Biochemist: A tyrosine sits on a loop of our target, the archaeal UPF0310 protein ENG66_05495, facing a 73-residue minibinder.

The target is: MDYWLCVTNQDNWRVVVSRGIWGVSERFRRSIELVKPGDKLVFYLVQEKHEGELVPSRVVGVMSVVSEPFVDKRKIFKPAGSAGEEIFPYRVRVKKELIPKGWVEFKPLVDKLKFIKNKQYWTGALRRAMVKIPKEDYELLVQELKKVS

The starting binder is: SKELRKLKKGFKKLVAEDDFSANELAFWLHIVFVENGYLDEFEEAVKKAKPKTAEDYMDVFDALMDRLIAENQ

In silico complex, binder last:
Amino acid sequence: MDYWLCVTNQDNWRVVVSRGIWGVSERFRRSIELVKPGDKLVFYLVQEKHEGELVPSRVVGVMSVVSEPFVDKRKIFKPAGSAGEEIFPYRVRVKKELIPKGWVEFKPLVDKLKFIKNKQYWTGALRRAMVKIPKEDYELLVQELKKVS
Amino acid sequence: SKELRKLKKGFKKLVAEDDFSANELAFWLHIVFVENGYLDEFEEAVKKAKPKTAEDYMDVFDALMDRLIAENQ
């Protein structure tokens, strides 16, 4: 059983929750091809601006993987960052495991997370849409998510 | 500001320690600027410069960071 941190935004997190599907672009195909049924995906949302208010980078939930990786070119996601035609066609099906009513601010946890080697430049650990994390980090993030349930 | 100067130095040091592709830098720079509140500025800079190589992306980073540092003194 592997544990993954998945990087996305609020709009696409809504799609993951409503459709039960997580997807990545071609540049991250190799990461999602390693994903297996039973794996756990912890979702990180980038810092966003909502109605003029800054919403900090945050952890929002856990989904369980319930399928092998597959390809699907149907447009269900919104492009991340650059305007573009990103479909995120490399996908897995997921189901809800832990979706609290609140969210956990990410930056205060950086010093405690083992997968983040360079604490001063921690964004480097998030340079991929999916990054495998150790079980200890997964458990920490789950404990924090339970506090905002 | 002091945080932006440290960010510029630290990022360039990390890039120099490894061999990043243009695609990896594009994704990582997006995260860096979004997490520091400068997503719009980054997207505009990319649209204008149309970077293709890793070096092109580092030129975008350098120019944008210099502008932001000047604006936030």

Structural biologist: Every structure and binding effect here comes from computational prediction rather than laboratory measurement. Each mutant is made from, and compared with, the best binder so far, the parent.

Biochemist: With N36I, does the binder hold on any differently?

Structural biologist: Yes, it's predicted to hold better, and becomes the parent. In helix 2, Asn36 grazes target Gln47, while isoleucine has no steady partner. Binder Val34 gains packing against Gln47, but neighboring Glu35 loses two hydrogen bonds, so the contacts don't clearly explain the gain.

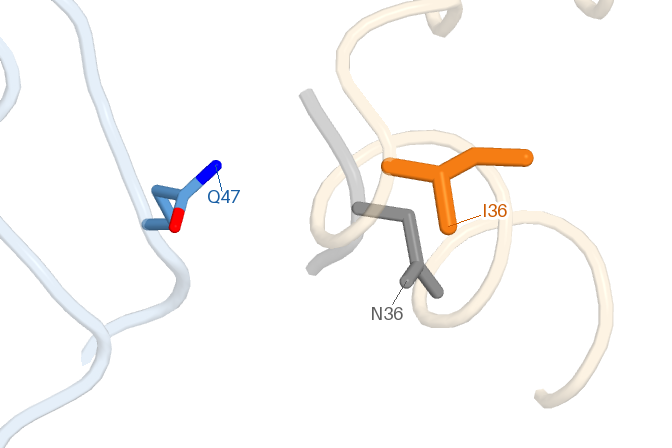
N36I beside target Gln47, with the old side chain gray, the new one orange and the target blue. Only one of the repeated predictions is pictured each time, with dashes for its possible hydrogen bonds; the text follows the consensus of the predictions, so the two can differ.

Biochemist: Does L14D give better affinity than the parent has?

Structural biologist: No, far poorer predicted affinity. Leu14, in helix 1, rests against that loop tyrosine, target Tyr121. With aspartate no reliable pose emerges; a short, charged group probably suits the ring poorly.

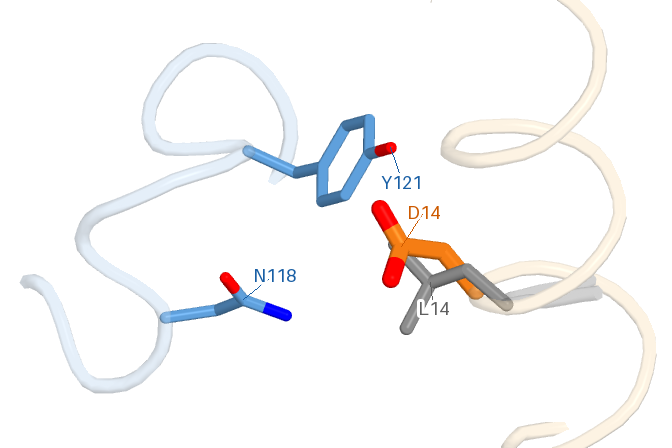
L14D overlaid near target Asn118 and Tyr121.

Biochemist: What's the verdict on L7I with E43L?

Structural biologist: Unfavorable: much weaker modelled binding, in a different pose. Position 7 loses its light touch on target Tyr121, and position 43, in helix 3, brushes target Lys49 instead of Gly81 and Ser82. Neither mutation can be blamed separately.

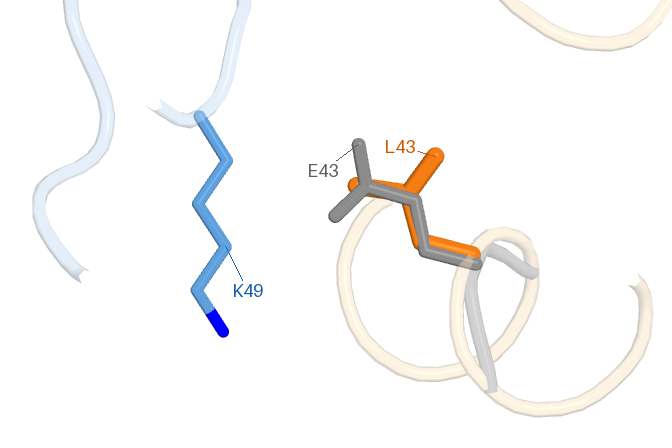
E43L overlaid near target Lys49.

Biochemist: Would F20Y with F27M be a step backward?

Structural biologist: Yes, predicted binding worsens sharply. The binder's loop residue Phe20 lies against target Arg127, while Phe27, in helix 2, nestles among target Val7, Phe28 and Leu126 through Ala129. With both changed, the binder has no convincing placement.

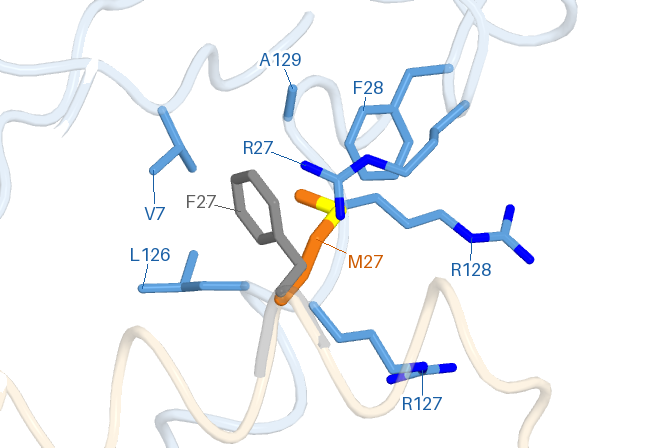
F27M overlaid among target Val7, Phe28, Leu126 and Arg127.

Biochemist: What's the likely effect of F27L alone?

Structural biologist: A large predicted loss, with no dependable pose. Leucine is still hydrophobic, so that pocket probably needs the size and flat face of a phenyl ring.

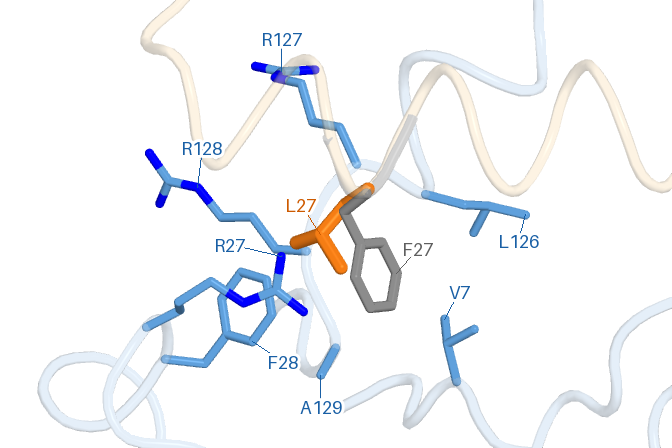
F27L overlaid among target Val7, Phe28 and Leu126.

Biochemist: Suppose someone swaps in L14S and E17K. Is that an upgrade?

Structural biologist: No, a steep predicted downgrade, and the binder sits differently. Serine gives up leucine's packing against target Tyr121, a plausible cause, since position 17 has no steady contact before or after.

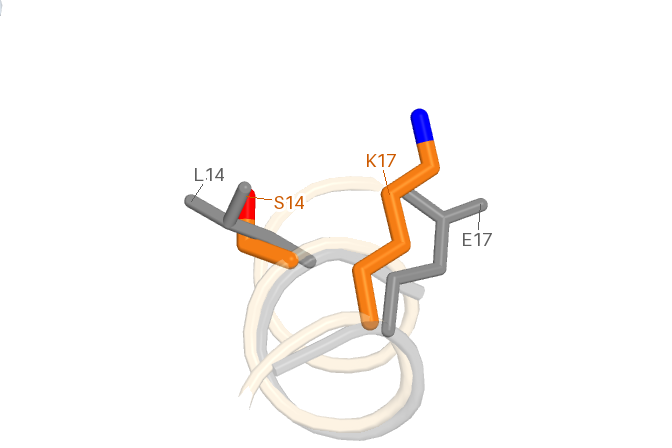
L14S and E17K overlaid, with no target residue close enough to draw.

Biochemist: Do L7F and F20W change the binder's hold?

Structural biologist: Yes, it's predicted to lose much of its hold, leaving its placement uncertain. Leu7 skims target Tyr121 and Phe20 meets target Arg127; either larger replacement might crowd its partner.

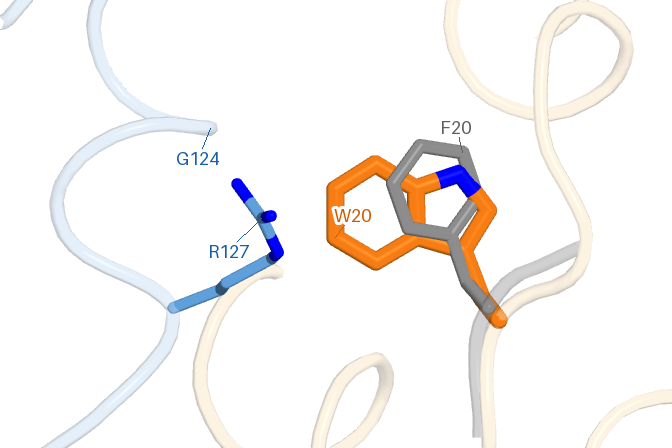
F20W overlaid near target Gly124 and Arg127.

Biochemist: Does W28F improve affinity?

Structural biologist: No, computed affinity is far poorer. Trp28, in helix 2, hydrogen-bonds to target Thr123 and packs against it, Gly124 and Arg127. Phenylalanine is smaller and lacks the donor NH, which may be why this mutant finds no clear pose.

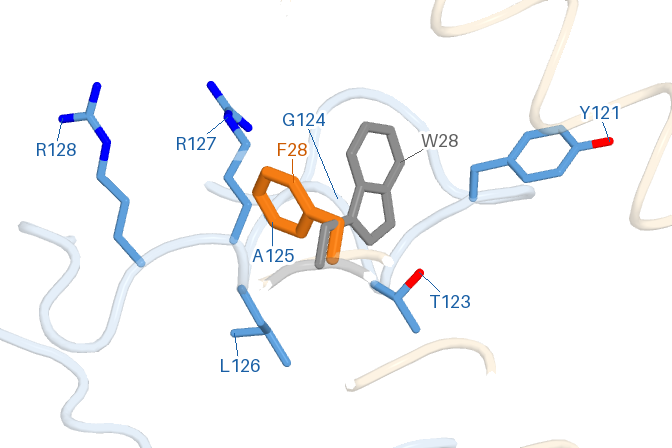
W28F overlaid near target Thr123, Gly124 and Arg127.

Biochemist: What's the verdict on E35H?

Structural biologist: Unfavorable: much weaker predicted binding, without a trustworthy pose. Glu35, in helix 2, forms a salt bridge with target Lys107, hydrogen-bonds to Ser57 and leans on Trp122. Histidine lacks the negative charge that seems to suit that spot.

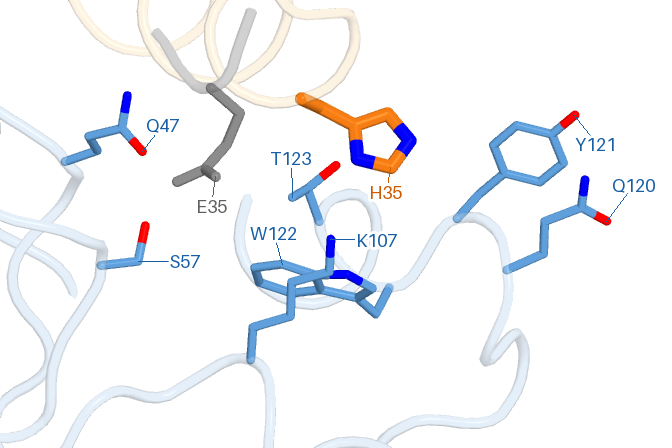
E35H near target Ser57, Lys107 and Trp122.

Biochemist: Would L14M with A26E be a step backward?

Structural biologist: Yes, modelled binding worsens. Met14 still meets target Tyr121. In helix 2, Ala26 only grazes target Arg27, whereas glutamate forms a salt bridge with it and hydrogen-bonds to target Ser82. Binder Glu24 loses packing against target Arg127, but the contacts leave the decline largely unexplained.

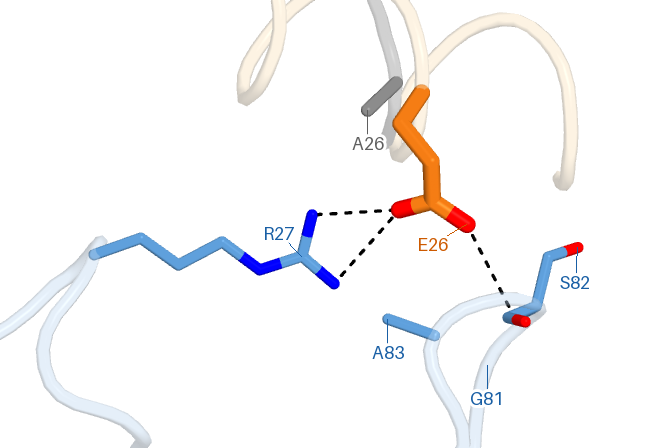
A26E near target Arg27 and Ser82.

Biochemist: What's the likely effect of E24H?

Structural biologist: A heavy loss is expected, and no pose is convincing. Glu24, in helix 2, pairs with target Arg127 and Arg128, and a mostly neutral histidine presumably can't replace those salt bridges.

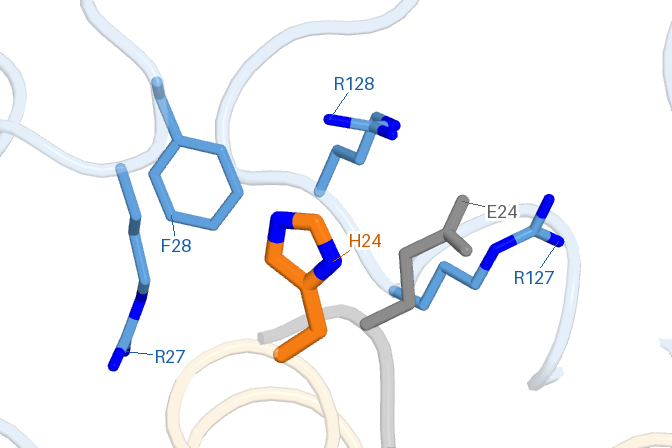
E24H near target Arg127 and Arg128.

Biochemist: Would V34T with E35S be an upgrade?

Structural biologist: No, a major predicted downgrade, with the placement unresolved. Val34 meets target Gln47 through packing and a backbone hydrogen bond. Threonine adds polarity there, while serine removes the charge facing target Lys107; either could matter.

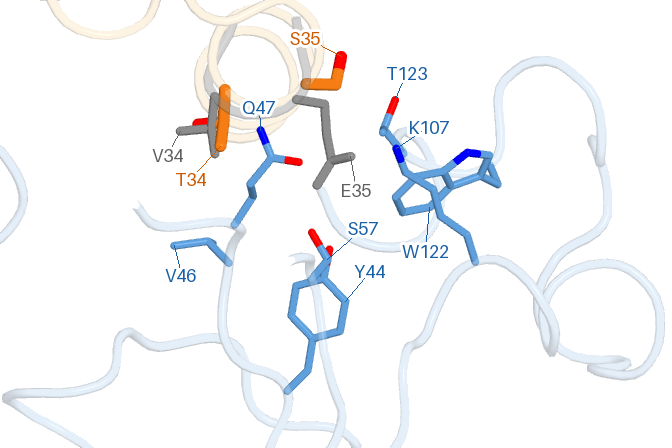
V34T and E35S overlaid near target Gln47, Ser57 and Lys107.

Biochemist: With F27H, does the binder hold on differently?

Structural biologist: Yes, its predicted hold is far weaker. Of phenylalanine's target partners, histidine keeps only Val7, though binder Leu7 gains packing against target Tyr121. A smaller, polar ring apparently fills the pocket poorly.

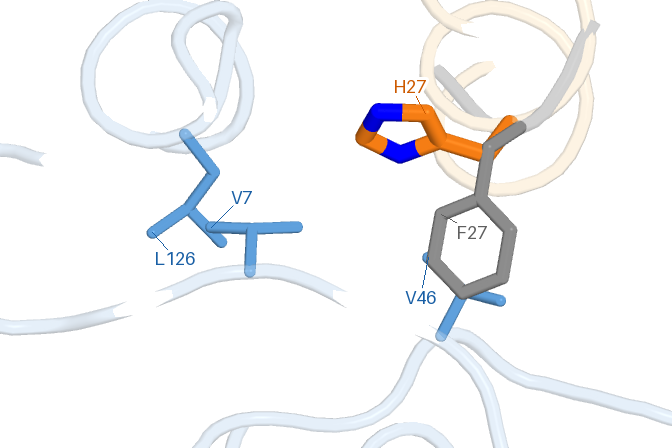
F27H overlaid near target Val7, Val46 and Leu126.

Biochemist: Do A26G and E35A give better affinity?

Structural biologist: No, far poorer computed affinity, and no reliable pose. Alanine can't make glutamate's bonds to target Lys107 and Ser57, and glycine may loosen helix 2, but their effects aren't separated.

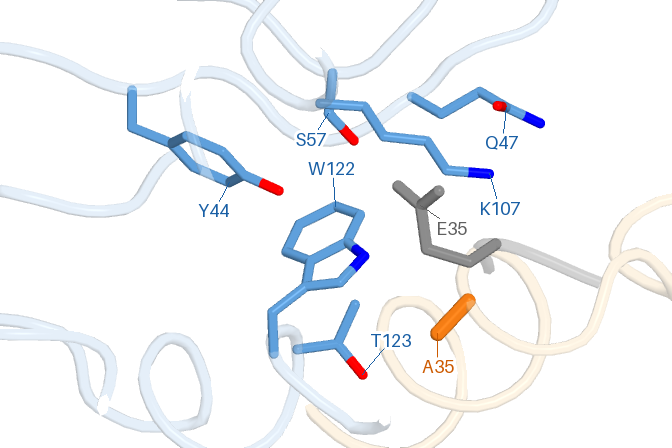
E35A near target Ser57, Lys107 and Trp122.

Biochemist: What's the verdict on K6E with W28F?

Structural biologist: Unfavorable: much weaker predicted binding, with uncertain placement. Lys6, in helix 1, only brushes target Tyr121 in the parent. W28F alone already fares badly, so this says little about the charge reversal.

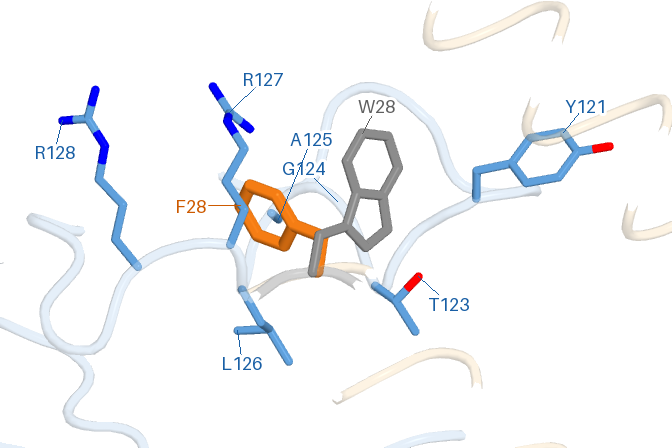
W28F overlaid near target Tyr121, Thr123 and Arg127.

Biochemist: Would K6L with L14I be a step backward?

Structural biologist: Yes, predicted binding worsens. Ile14 keeps the packing against target Tyr121, binder Leu7 joins it, and Leu6 makes a backbone hydrogen bond to that tyrosine. Those contacts don't account for the loss.

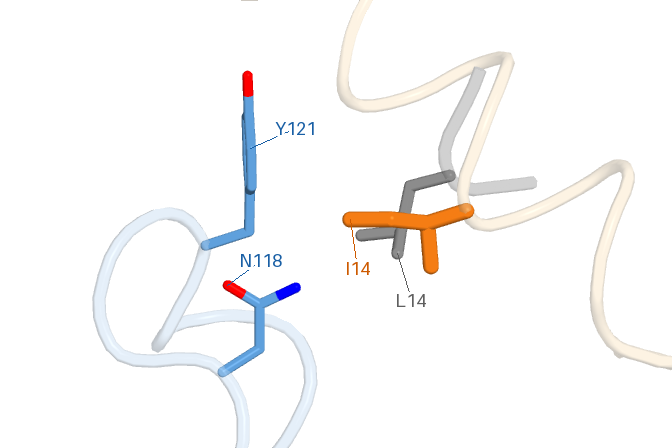
L14I near target Asn118 and Tyr121.

Biochemist: What's the likely effect of E35Q?

Structural biologist: A large predicted loss. In a different pose, glutamine meets target Tyr121, Thr123 and Arg127 instead of Ser57, Lys107 and Trp122. It's nearly glutamate's shape but neutral, which suggests the charge matters.

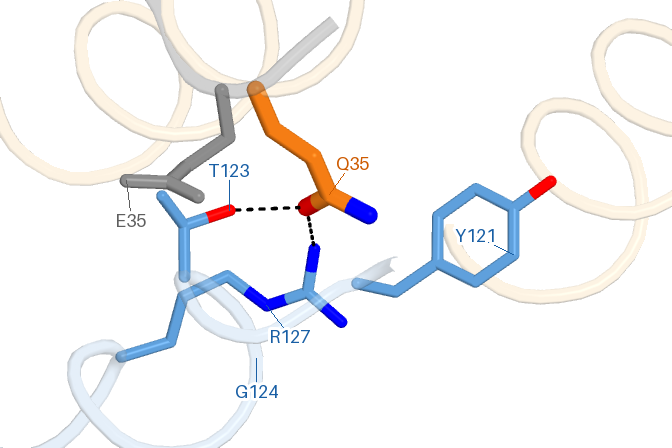
E35Q overlaid near target Tyr121, Thr123 and Arg127.

Biochemist: Suppose someone swaps in G10Y and W28F. Is that an upgrade?

Structural biologist: Yes, a large predicted upgrade, and both carry forward. Gly10, in helix 1, hardly reaches target Tyr121, whereas tyrosine lies against both it and Asn118. The pose shifts: binder Leu7 and Phe11 also close around Tyr121, while Leu14 moves off it onto target Gly124. Binder Phe28 loses tryptophan's hydrogen bond but keeps its packing partners and adds target Leu126.

Since W28F alone fares badly, Tyr10 makes the difference, perhaps by reseating the binder so the smaller ring fits. Without a G10Y single mutant, we can't say whether W28F helps.

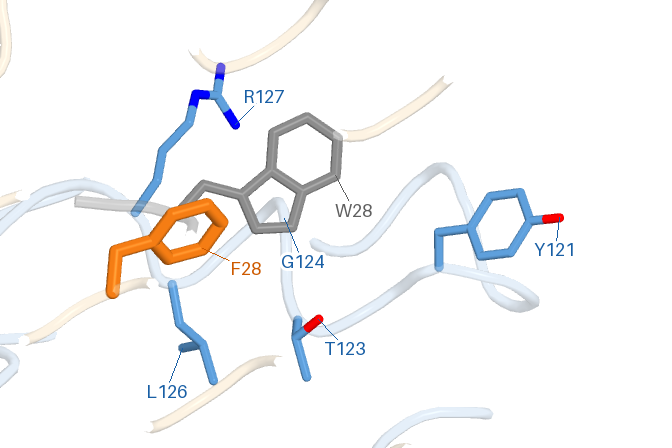
W28F near target Thr123, Gly124, Leu126 and Arg127.

Biochemist: Do L14D and L29M change this parent's hold?

Structural biologist: Yes, it's predicted to hold far less well. Leu14 lies against target Gly124 and Arg127. Aspartate gains a salt bridge to Arg127 and a hydrogen bond to target Tyr121, but binder Tyr10, Phe11 and Phe28 each lose packing, which may outweigh that. Position 29, in helix 2, has no steady contact either way, though methionine could contribute.

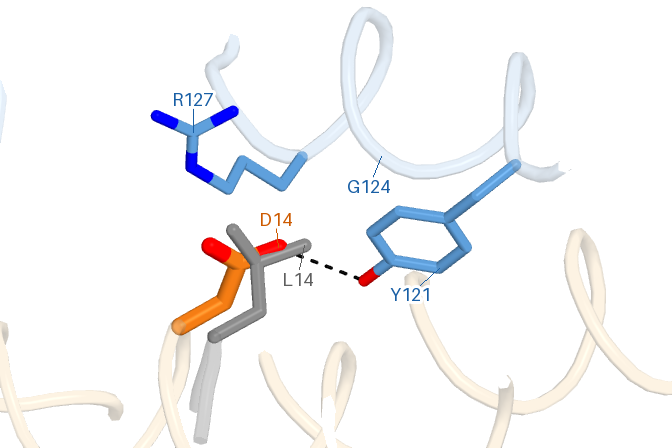
L14D near target Tyr121, Gly124 and Arg127.

Biochemist: Which design comes out best?

Structural biologist: The one carrying G10Y, W28F and N36I, predicted to bind far better than the start, with a confidently modelled interface.

Its sequence is: SKELRKLKKYFKKLVAEDDFSANELAFFLHIVFVEIGYLDEFEEAVKKAKPKTAEDYMDVFDALMDRLIAENQ

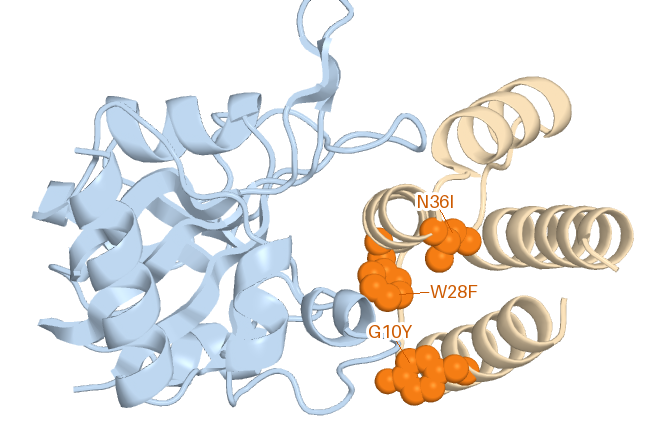
The final complex, with the target pale blue, the binder pale orange, and the G10Y, W28F and N36I side chains as orange spheres.

Biochemist: So what does this target want from a binder?

Structural biologist: The predictions favor aromatic and nonpolar side chains around target Tyr121, supplied by binder Leu7, Tyr10 and Phe11, with leucine at 14 nearby. On helix 2, they favor Phe27, which ends up against target Val7, Thr8, Val46 and Ala80, and hydrophobic residues at 28 and 31 over target Thr123 and Leu126. Acids complete the interface: binder Glu35 pairs with target Lys107, Glu24 now with Arg27, and Asp18 with Arg27 and Arg128.

They argue against smaller residues at binder position 27, small polar ones at 14, losing the charge at 24 or 35, and phenylalanine at 28 without Tyr10. Nor do they favor trading packing for an extra salt bridge.